Interviewer: A lysine on one of the target's helices is surrounded by binder side chains, both oily and acidic. What proteins are we looking at?

Designer: The target is a BFN domain-containing protein from Thermoprotei, possibly just one domain of it, and the partner is a helical minibinder of 92 residues. Every structure and outcome here comes from computational prediction, not from experiment.

Interviewer: The target's sequence is: MTKKENGEYLRVVEVEAYVLPGNPSTPVIMLKLEEDKELTLYYVPYEIVEAINLMGGVDLSIKKIIGRDRESIFDLLASHEDIKNLLSQDLEKVVIDELDIETGLFTAKVFFTDGKNRVVRRMIPSHAVFLAVMSGKPIFVKKKLAETQNYRA

The starting binder is: MSRRERYRRKFEEAFEFGGEDSAEDVVRFYQMIAAINYARLELEEALEEGDREATIFWAKALARALRKRENFLEFVRRRYGDDFVEFLLRFR

Computed backbone of the complex, before any changes:
């Protein structure tokens, strides 16, 4: 029995982070994929949503007006050129490839390499996505996982 | 309509039936549907490969996921009413 892993990944072509209405509201990251598919991550940290939008050039002036211009750790990391350069050298890619069907939680793998050795870390997907966006590195989603949210549409 | 706008509208529509506190239950329903879909896909693959152990595992997983959804829909009906259940079922 052969393993069916060839061609089983879709590249993320766009990352959108925003907050859906509710009480409490629902912060999300929507991953637009190849083949006009998507994967949405729910209940991501608000601070990651804000940091991703800041990196994308979204004006946070209203935040300053109401005295909420305090930086999160993600804002700090995203603005630190030495850290971004180090990460860009070592981070190869992010792959979202696991779903725990009992909890509904996805897991990402973050691949680090120096050209000879490779280290893989399992991470919370929103954090992994943040690292990839910060460093300009590609994100992939296992096609089967994308199909769980696109199966009926 | 953009995907972002479609999601926003779905959550706003949920508030019309289930109130502002319904957002968490909408996400929970999405997660249940994803689990069901994943178990179905894994079961289909196990059947195609003739993997008896995986077939049994995923058949049991699918049965549990379907029971969880039915129990959840009963809870939602009691909490929010039949109209919200109808709304959730449109997500399919």
């Amino acid at each position: 029995m052969t393993k069916k892993e060839n061609g089983e990944y879709l590249r993320v072509v766009e990352v959108e982070a925003y907050v859906l209405p509710g009480n409490p509201s629902t912060p999300v990251i929507m991953l637009k994929l190849e083949e006009d598919k998507e994967l949405t991550l729910y209940y991501v940290p608000y601070e990651i949503v804000e940091a991703i939008n800041l990196m994308g050039g979204v004006d946070l002036s209203i935040k300053k007006i109401i005295g909420r211009d305090r930086e999160s750790i993600f804002d700090l990391l995203a603005s630190h050129e030495d850290i971004k350069n180090l990460l860009s050298q070592d981070l190869e890619k992010v792959v979202i490839d696991e779903l725990d069907i009992e909890t509904g939680l996805f897991t990402a793998k973050v691949f680090f390499t120096d050209g000879k050795n490779r280290v893989v870390r399992r991470m919370i997907p929103s954090h992994a996505v943040f690292l990839a966006v910060m460093s300009g590195k590609p994100i992939f989603v296992k096609k089967k996982l994308a199909e769980t949210q696109n199966y009926r549409a | 309509m953009s995907r972002r706008e479609r999601y926003r509208r779905k959550f706003e529509e949920a508030f019309e039936f289930g109130g502002e506190d319904s957002a968490e239950d909408v996400v929970r329903f999405y997660q249940m549907i994803a689990a069901i879909n994943y178990a179905r896909l894994e079961l289909e693959e196990a059947l195609e490969e003739g993997d008896r152990e995986a077939t049994i595992f995923w058949a049991k997983a699918l049965a549990r996921a379907l029971r969880k959804r039915e129990n959840f829909l009963e809870f939602v009906r009691r909490r929010y009413g039949d109209d919200f259940v109808e709304f959730l079922l449109r997500f399919r």

How do they meet?

Designer: That lysine is the target's K144. The binder's second helix lies against it and reaches the target's loop residue I101. The first helix covers the target's strands around L20 and E38. Each mutant is compared with the running best, initially this starting binder.

Interviewer: Take Y to D at position 30 with G to W at position 50. How is the thermodynamic favourability of binding affected?

Designer: It is predicted to be essentially unaffected, so neither is kept. The binder's Y30 only grazes the target's Y42, while aspartate hydrogen-bonds to it. Small contacts shift along the first helix. Position 50, in a loop, makes no lasting target contact with either side chain.

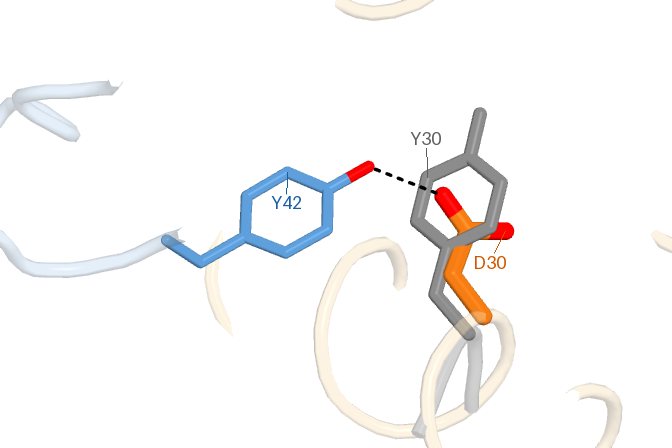
Y to D at position 30 beside the target's Y42, with the old side chain gray, the new one orange and target residues blue. Here and below, any dashes link polar atoms that lie close in one sampled model; the text goes by what most predictions agree on, which may be fewer bonds.

Interviewer: What's the effect of Y to Q at position 38, E to K at position 42 and E to A at position 49?

Designer: Negative, strongly so in the prediction, which finds no reliable binding arrangement. The binder's Y38 rests against the target's L99, I101, K144, L145 and T148, and the binder's E42 forms a salt bridge with K144. Losing the ring and putting a positive charge beside lysine could both hurt. Position 49 only brushes the target's K4.

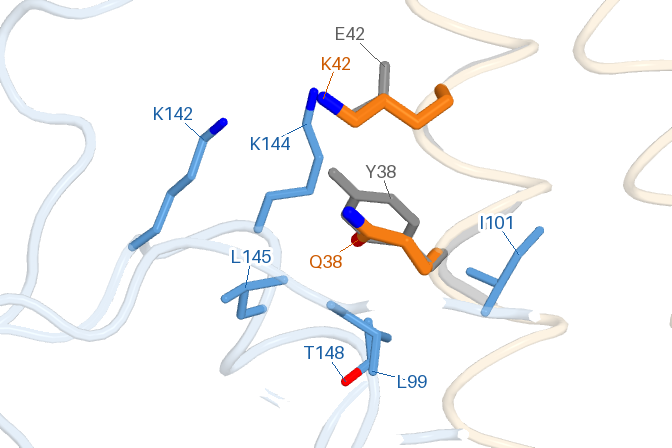
Y to Q at position 38 and E to K at position 42, overlaid on the earlier pose, near the target's L99, I101 and K144.

Interviewer: Is D to E at position 21 with N to D at position 37 harmful or helpful?

Designer: Very harmful, apparently: the model cannot place this mutant convincingly. The binder's N37 hydrogen-bonds to the backbone of the target's T148, while position 21 hardly reaches the target's N23. Asparagine can donate a hydrogen bond and charged aspartate cannot, which may matter, though the replacements aren't separated.

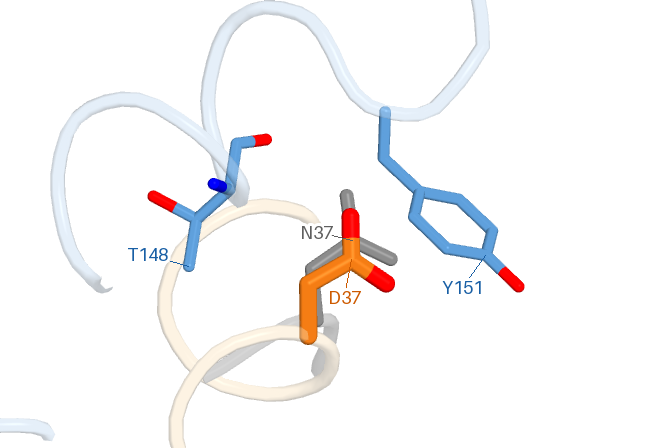
N to D at position 37, near the target's T148 and Y151.

Interviewer: How does favourability respond to Y to E at position 7, E to L at position 20 and L to K at position 41?

Designer: It is predicted to go down. The binder's Y7 hydrogen-bonds to the target's E38 and T40; glutamate bonds to the target's Y42 instead. The binder's R3 also loses its hold on the target's M30 and D36. Leucine at 20 touches the target's N23 and P24, but the backbone bond to N23 disappears. Lysine at 41 gains a salt bridge with the target's E147, apparently too little compensation.

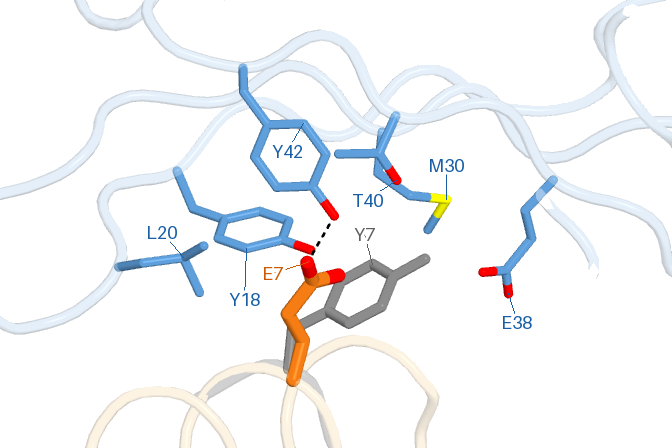
Y to E at position 7, near the target's L20, E38, T40 and Y42.

Interviewer: And the effect of R to E at position 8, A to W at position 35 and L to I at position 41?

Designer: Sharply negative in the model, with no dependable pose. Beforehand, these positions touch the target's P21, I101 and K144 respectively. Tryptophan may be too large for the space alanine occupies against I101, but that is an inference from a combined change.

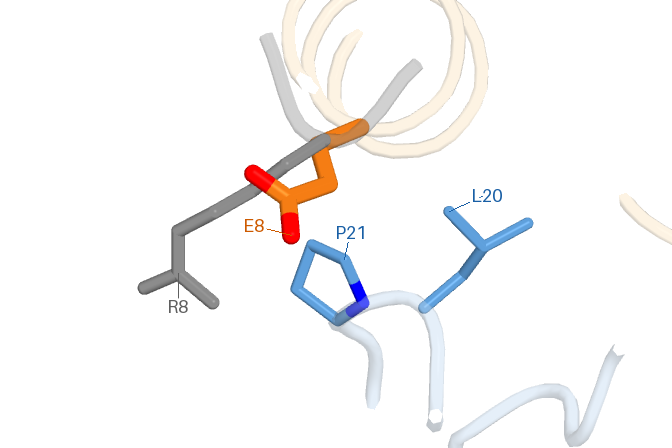
R to E at position 8, near the target's L20 and P21.

Interviewer: Does F to V at position 91 harm or help?

Designer: Neither, apparently, going by the prediction. Phenylalanine, in the binder's fourth helix, has no stable contact, whereas valine meets the target's Y151 and A153. Touching the target's tail seems to add little, and the running best stands.

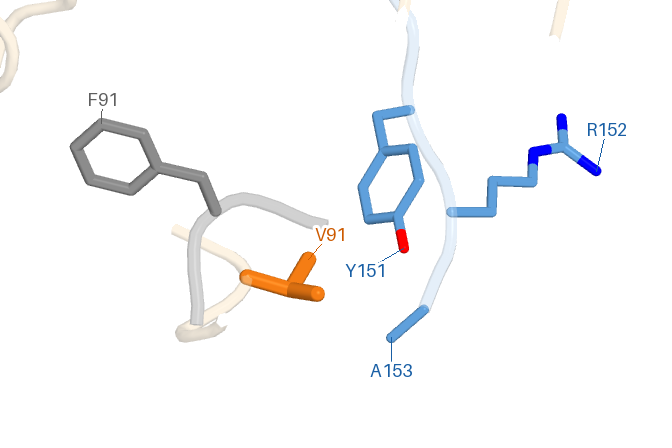
F to V at position 91, near the target's Y151, R152 and A153.

Interviewer: What happens to favourability with E to H at position 20, A to L at position 61 and R to K at position 64?

Designer: The computed favourability drops steeply, and the pose becomes uncertain. The binder's E20 has that backbone bond to the target's N23, position 61 skims the target's I101, and the binder's R64 pairs with the target's E102. Leucine might crowd the loop, or lysine might pair less well than arginine. The contacts don't settle it.

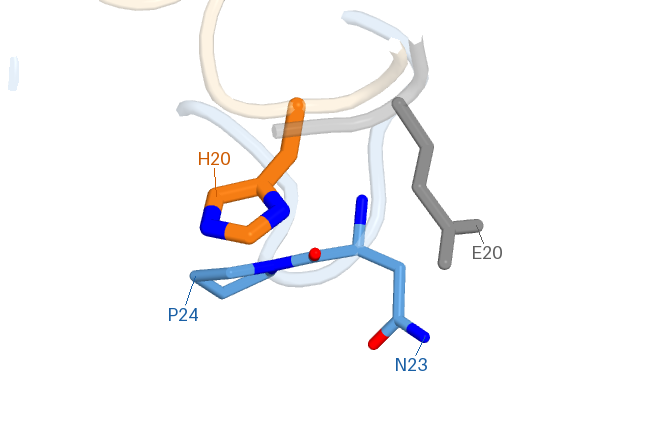
E to H at position 20, near the target's N23 and P24.

Interviewer: What's the effect of L to W at position 41?

Designer: Neutral, as modelled, so leucine stays. Both side chains lie against the target's K144, and the binder's A34 picks up contact with the target's T148. The position seems to have room for a large ring without rewarding it.

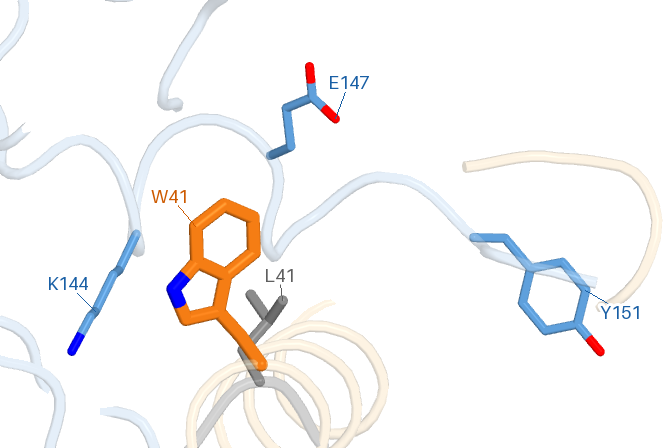
L to W at position 41, near the target's K144, E147 and Y151.

Interviewer: Is A to V at position 35 harmful or helpful?

Designer: Very helpful, the prediction says, and this becomes the running best. Valine touches the target's I101 as alanine does, but now the binder's F57 and W58, in the third helix, close on it too. The binder's F11 lets go of the target's P21. Two extra methyl groups probably complete a hydrophobic cradle for I101, where tryptophan may have overfilled it.

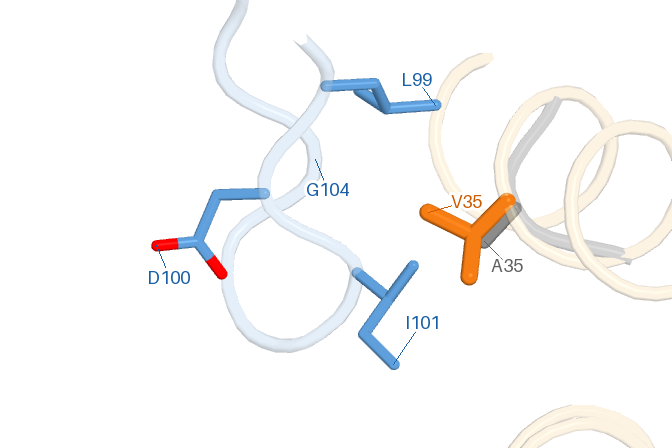
A to V at position 35, near the target's L99, I101 and G104.

Interviewer: How is favourability affected by E to R at position 12 with L to I at position 41?

Designer: It goes down in the model. Arginine rests on the target's P21, which glutamate scarcely reaches, but the binder's F15 leaves P21 and the binder's E20 loses its backbone bond to the target's N23. Isoleucine trades the target's K144 for E147 and Y151. Either shift could be costly.

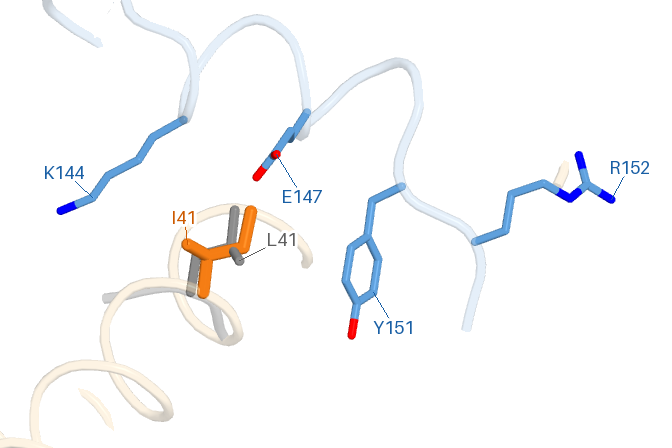
L to I at position 41, near the target's K144, E147 and Y151.

Interviewer: What's the effect of A to G at position 23?

Designer: Predicted to be neutral, and it isn't kept. Alanine lightly brushes the target's loop from P21 to P24, along with T26 and Y43; glycine only brushes Y43. Elsewhere, the binder's E45 and E49 gain salt bridges to the target's K4, with no evident net benefit.

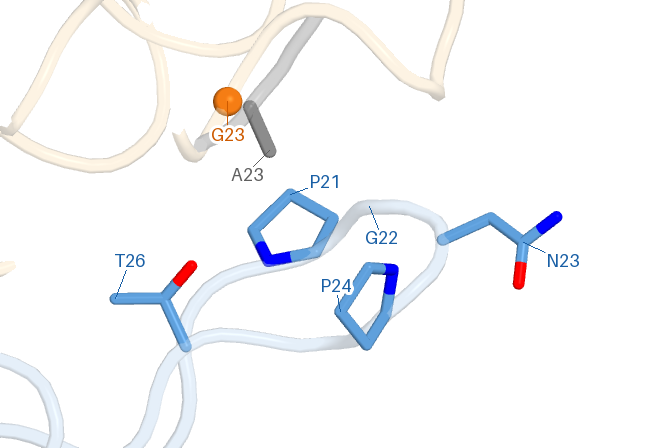
A to G at position 23, beside the target's P21 to P24 and T26.

Interviewer: Harmful or helpful: V to F at position 35, R to N at position 40 and E to H at position 49?

Designer: Severely harmful, it appears, since no credible complex is predicted. Positions 40 and 49 have no consistent target contact beforehand, so suspicion falls on phenylalanine crowding the target's I101. That fits the tryptophan mutant, although neither ring is tested alone.

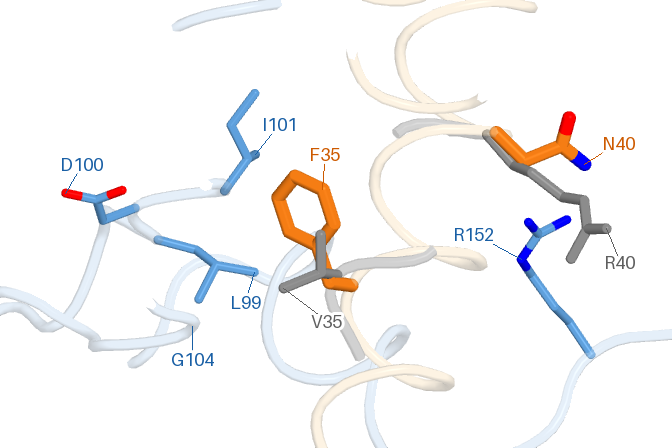
V to F at position 35 and R to N at position 40, overlaid on the earlier pose, with the target's L99, I101 and R152.

Interviewer: Where does favourability go with Q to R at position 31 and R to E at position 92?

Designer: Up, by prediction, and both join the running best. Glutamine at 31 has no firm contact, whereas arginine hydrogen-bonds to the backbone of the target's Y42 and lies along its G104 and L105. Position 92 remains only loosely near the target's R152, though glutamate removes a like charge. Arginine's reach is an attractive explanation, but the pair shares the credit.

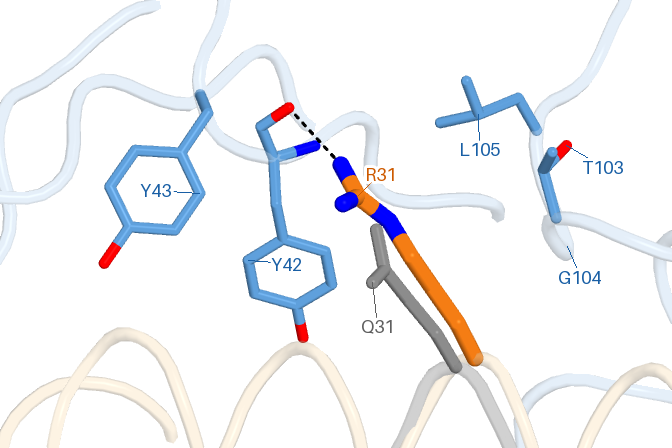
Q to R at position 31, near the target's Y42, G104 and L105.

Interviewer: What's the effect of Y to L at position 7, R to E at position 8 and F to L at position 91?

Designer: Positive in the model, and all three carry forward. Leucine at 7 keeps contact with the target's L20 but gives up tyrosine's hydrogen bonds to E38 and T40, so those appear dispensable. Position 8 moves from the target's P21 to L20, and leucine at 91 just grazes the target's R152. Hydrophobic cover for L20 may be what counts, but the contacts don't clearly explain the gain.

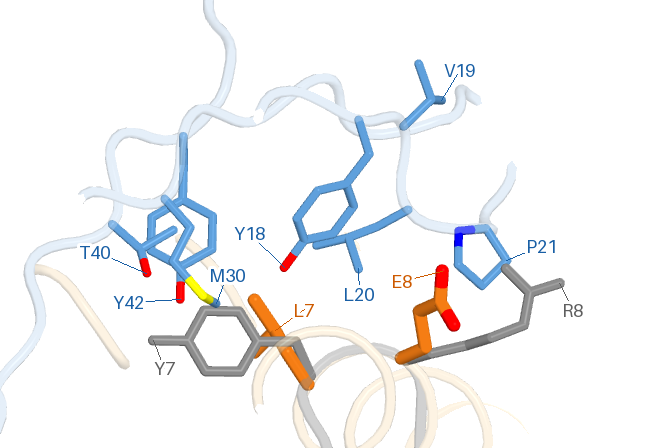
Y to L at position 7 and R to E at position 8, near the target's L20, P21 and T40.

Interviewer: Is L to I at position 41, on its own, harmful or helpful?

Designer: Neither, apparently, in the prediction, so leucine remains. Isoleucine keeps the target's K144 and exchanges Y151 for E147. This suggests its companions caused the earlier setbacks, although the surrounding binder has since changed.

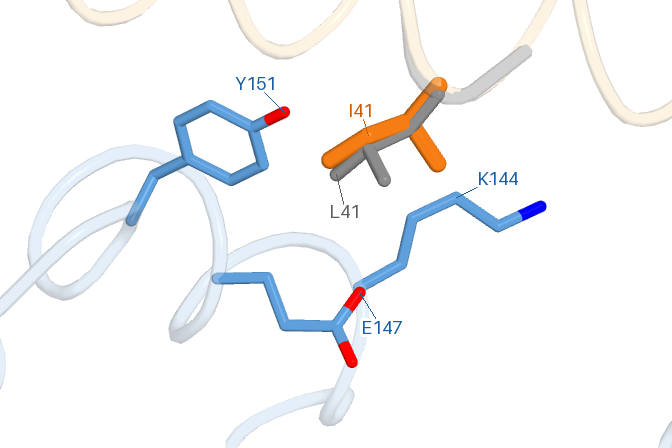
L to I at position 41, with the target's K144, E147 and Y151.

Interviewer: How is favourability affected by A to V at position 61?

Designer: Computed favourability holds about level, and alanine stays. Valine turns a glancing contact with the target's I101 into real packing, but that residue may already be covered well enough.

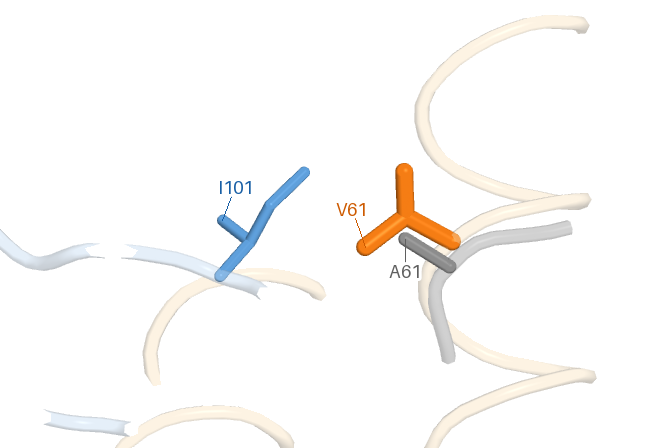
A to V at position 61, beside the target's I101.

Interviewer: And Y to R at position 38?

Designer: Negative, heavily so, with no trustworthy predicted pose. This lone replacement removes the ring lying against the target's L99, K144, L145 and T148. Arginine probably suits those nonpolar surfaces poorly and brings a like charge to K144. Together with the glutamine mutant, it suggests the aromatic ring is an anchor.

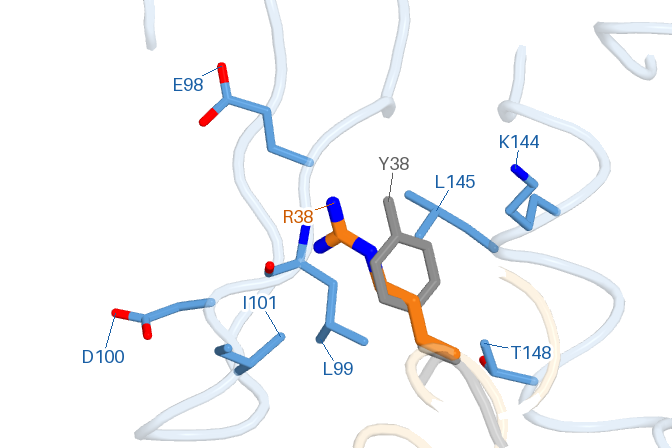
Y to R at position 38, overlaid on the earlier pose, near the target's L99, K144, L145 and T148.

Interviewer: Does Y to P at position 30 with R to L at position 31 harm or help?

Designer: It is predicted to harm. Proline loses tyrosine's packing against the target's Y42 and may distort the second helix. Leucine touches Y42 but cannot make arginine's hydrogen bond, and the contacts with the target's G104 and L105 vanish. Either could be responsible, and neither is kept.

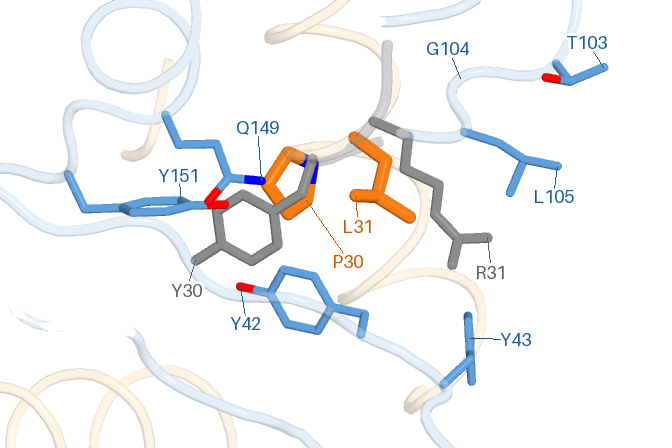
R to L at position 31 and Y to P at position 30, near the target's Y42, G104 and L105.

Interviewer: Which design comes out best overall?

Designer: The one carrying L7, E8, R31, V35, L91 and E92. It has a confidently modelled interface and is predicted to bind far better than the start. Its sequence is: MSRRERLERKFEEAFEFGGEDSAEDVVRFYRMIAVINYARLELEEALEEGDREATIFWAKALARALRKRENFLEFVRRRYGDDFVEFLLRLE

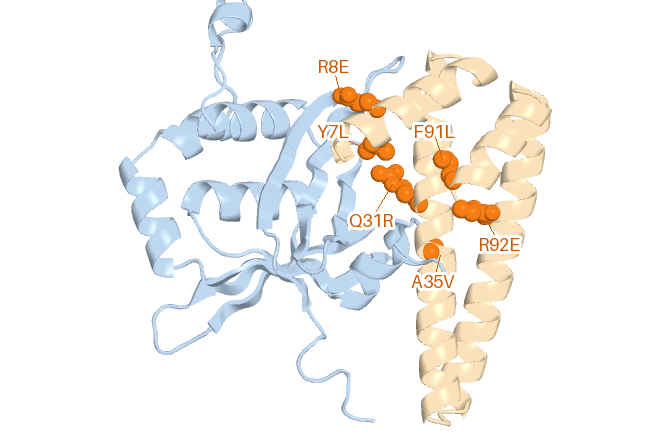
The final complex, with the target pale blue, the binder pale orange and side chains that differ from the start as orange spheres.

Interviewer: So what does this target want from a binder?

Designer: The clearest predicted preferences are tyrosine at binder position 38, against the target's L99 and K144 helix, and valine at 35, cradling the target's I101 with the binder's F57 and W58. On evidence from combined replacements, the predictions also favor arginine at 31 reaching the backbone of the target's Y42, leucine at 7 over its L20, and asparagine at 37 bonding to its T148.

The favored design keeps acidic residues at 42 and 45 beside the target's K144, and basic ones at 64 and 68 beside its E102. The binder's R3 pairs with the target's D36 and E38, and the backbone bond from position 20 to the target's N23 persists. Position 41 accepts several hydrophobic side chains, while extra packing at 61 brings no clear gain.

The predictions argue against arginine at 38 and, less certainly, against large rings at 35, aspartate at 37, lysine at 42 and proline at 30.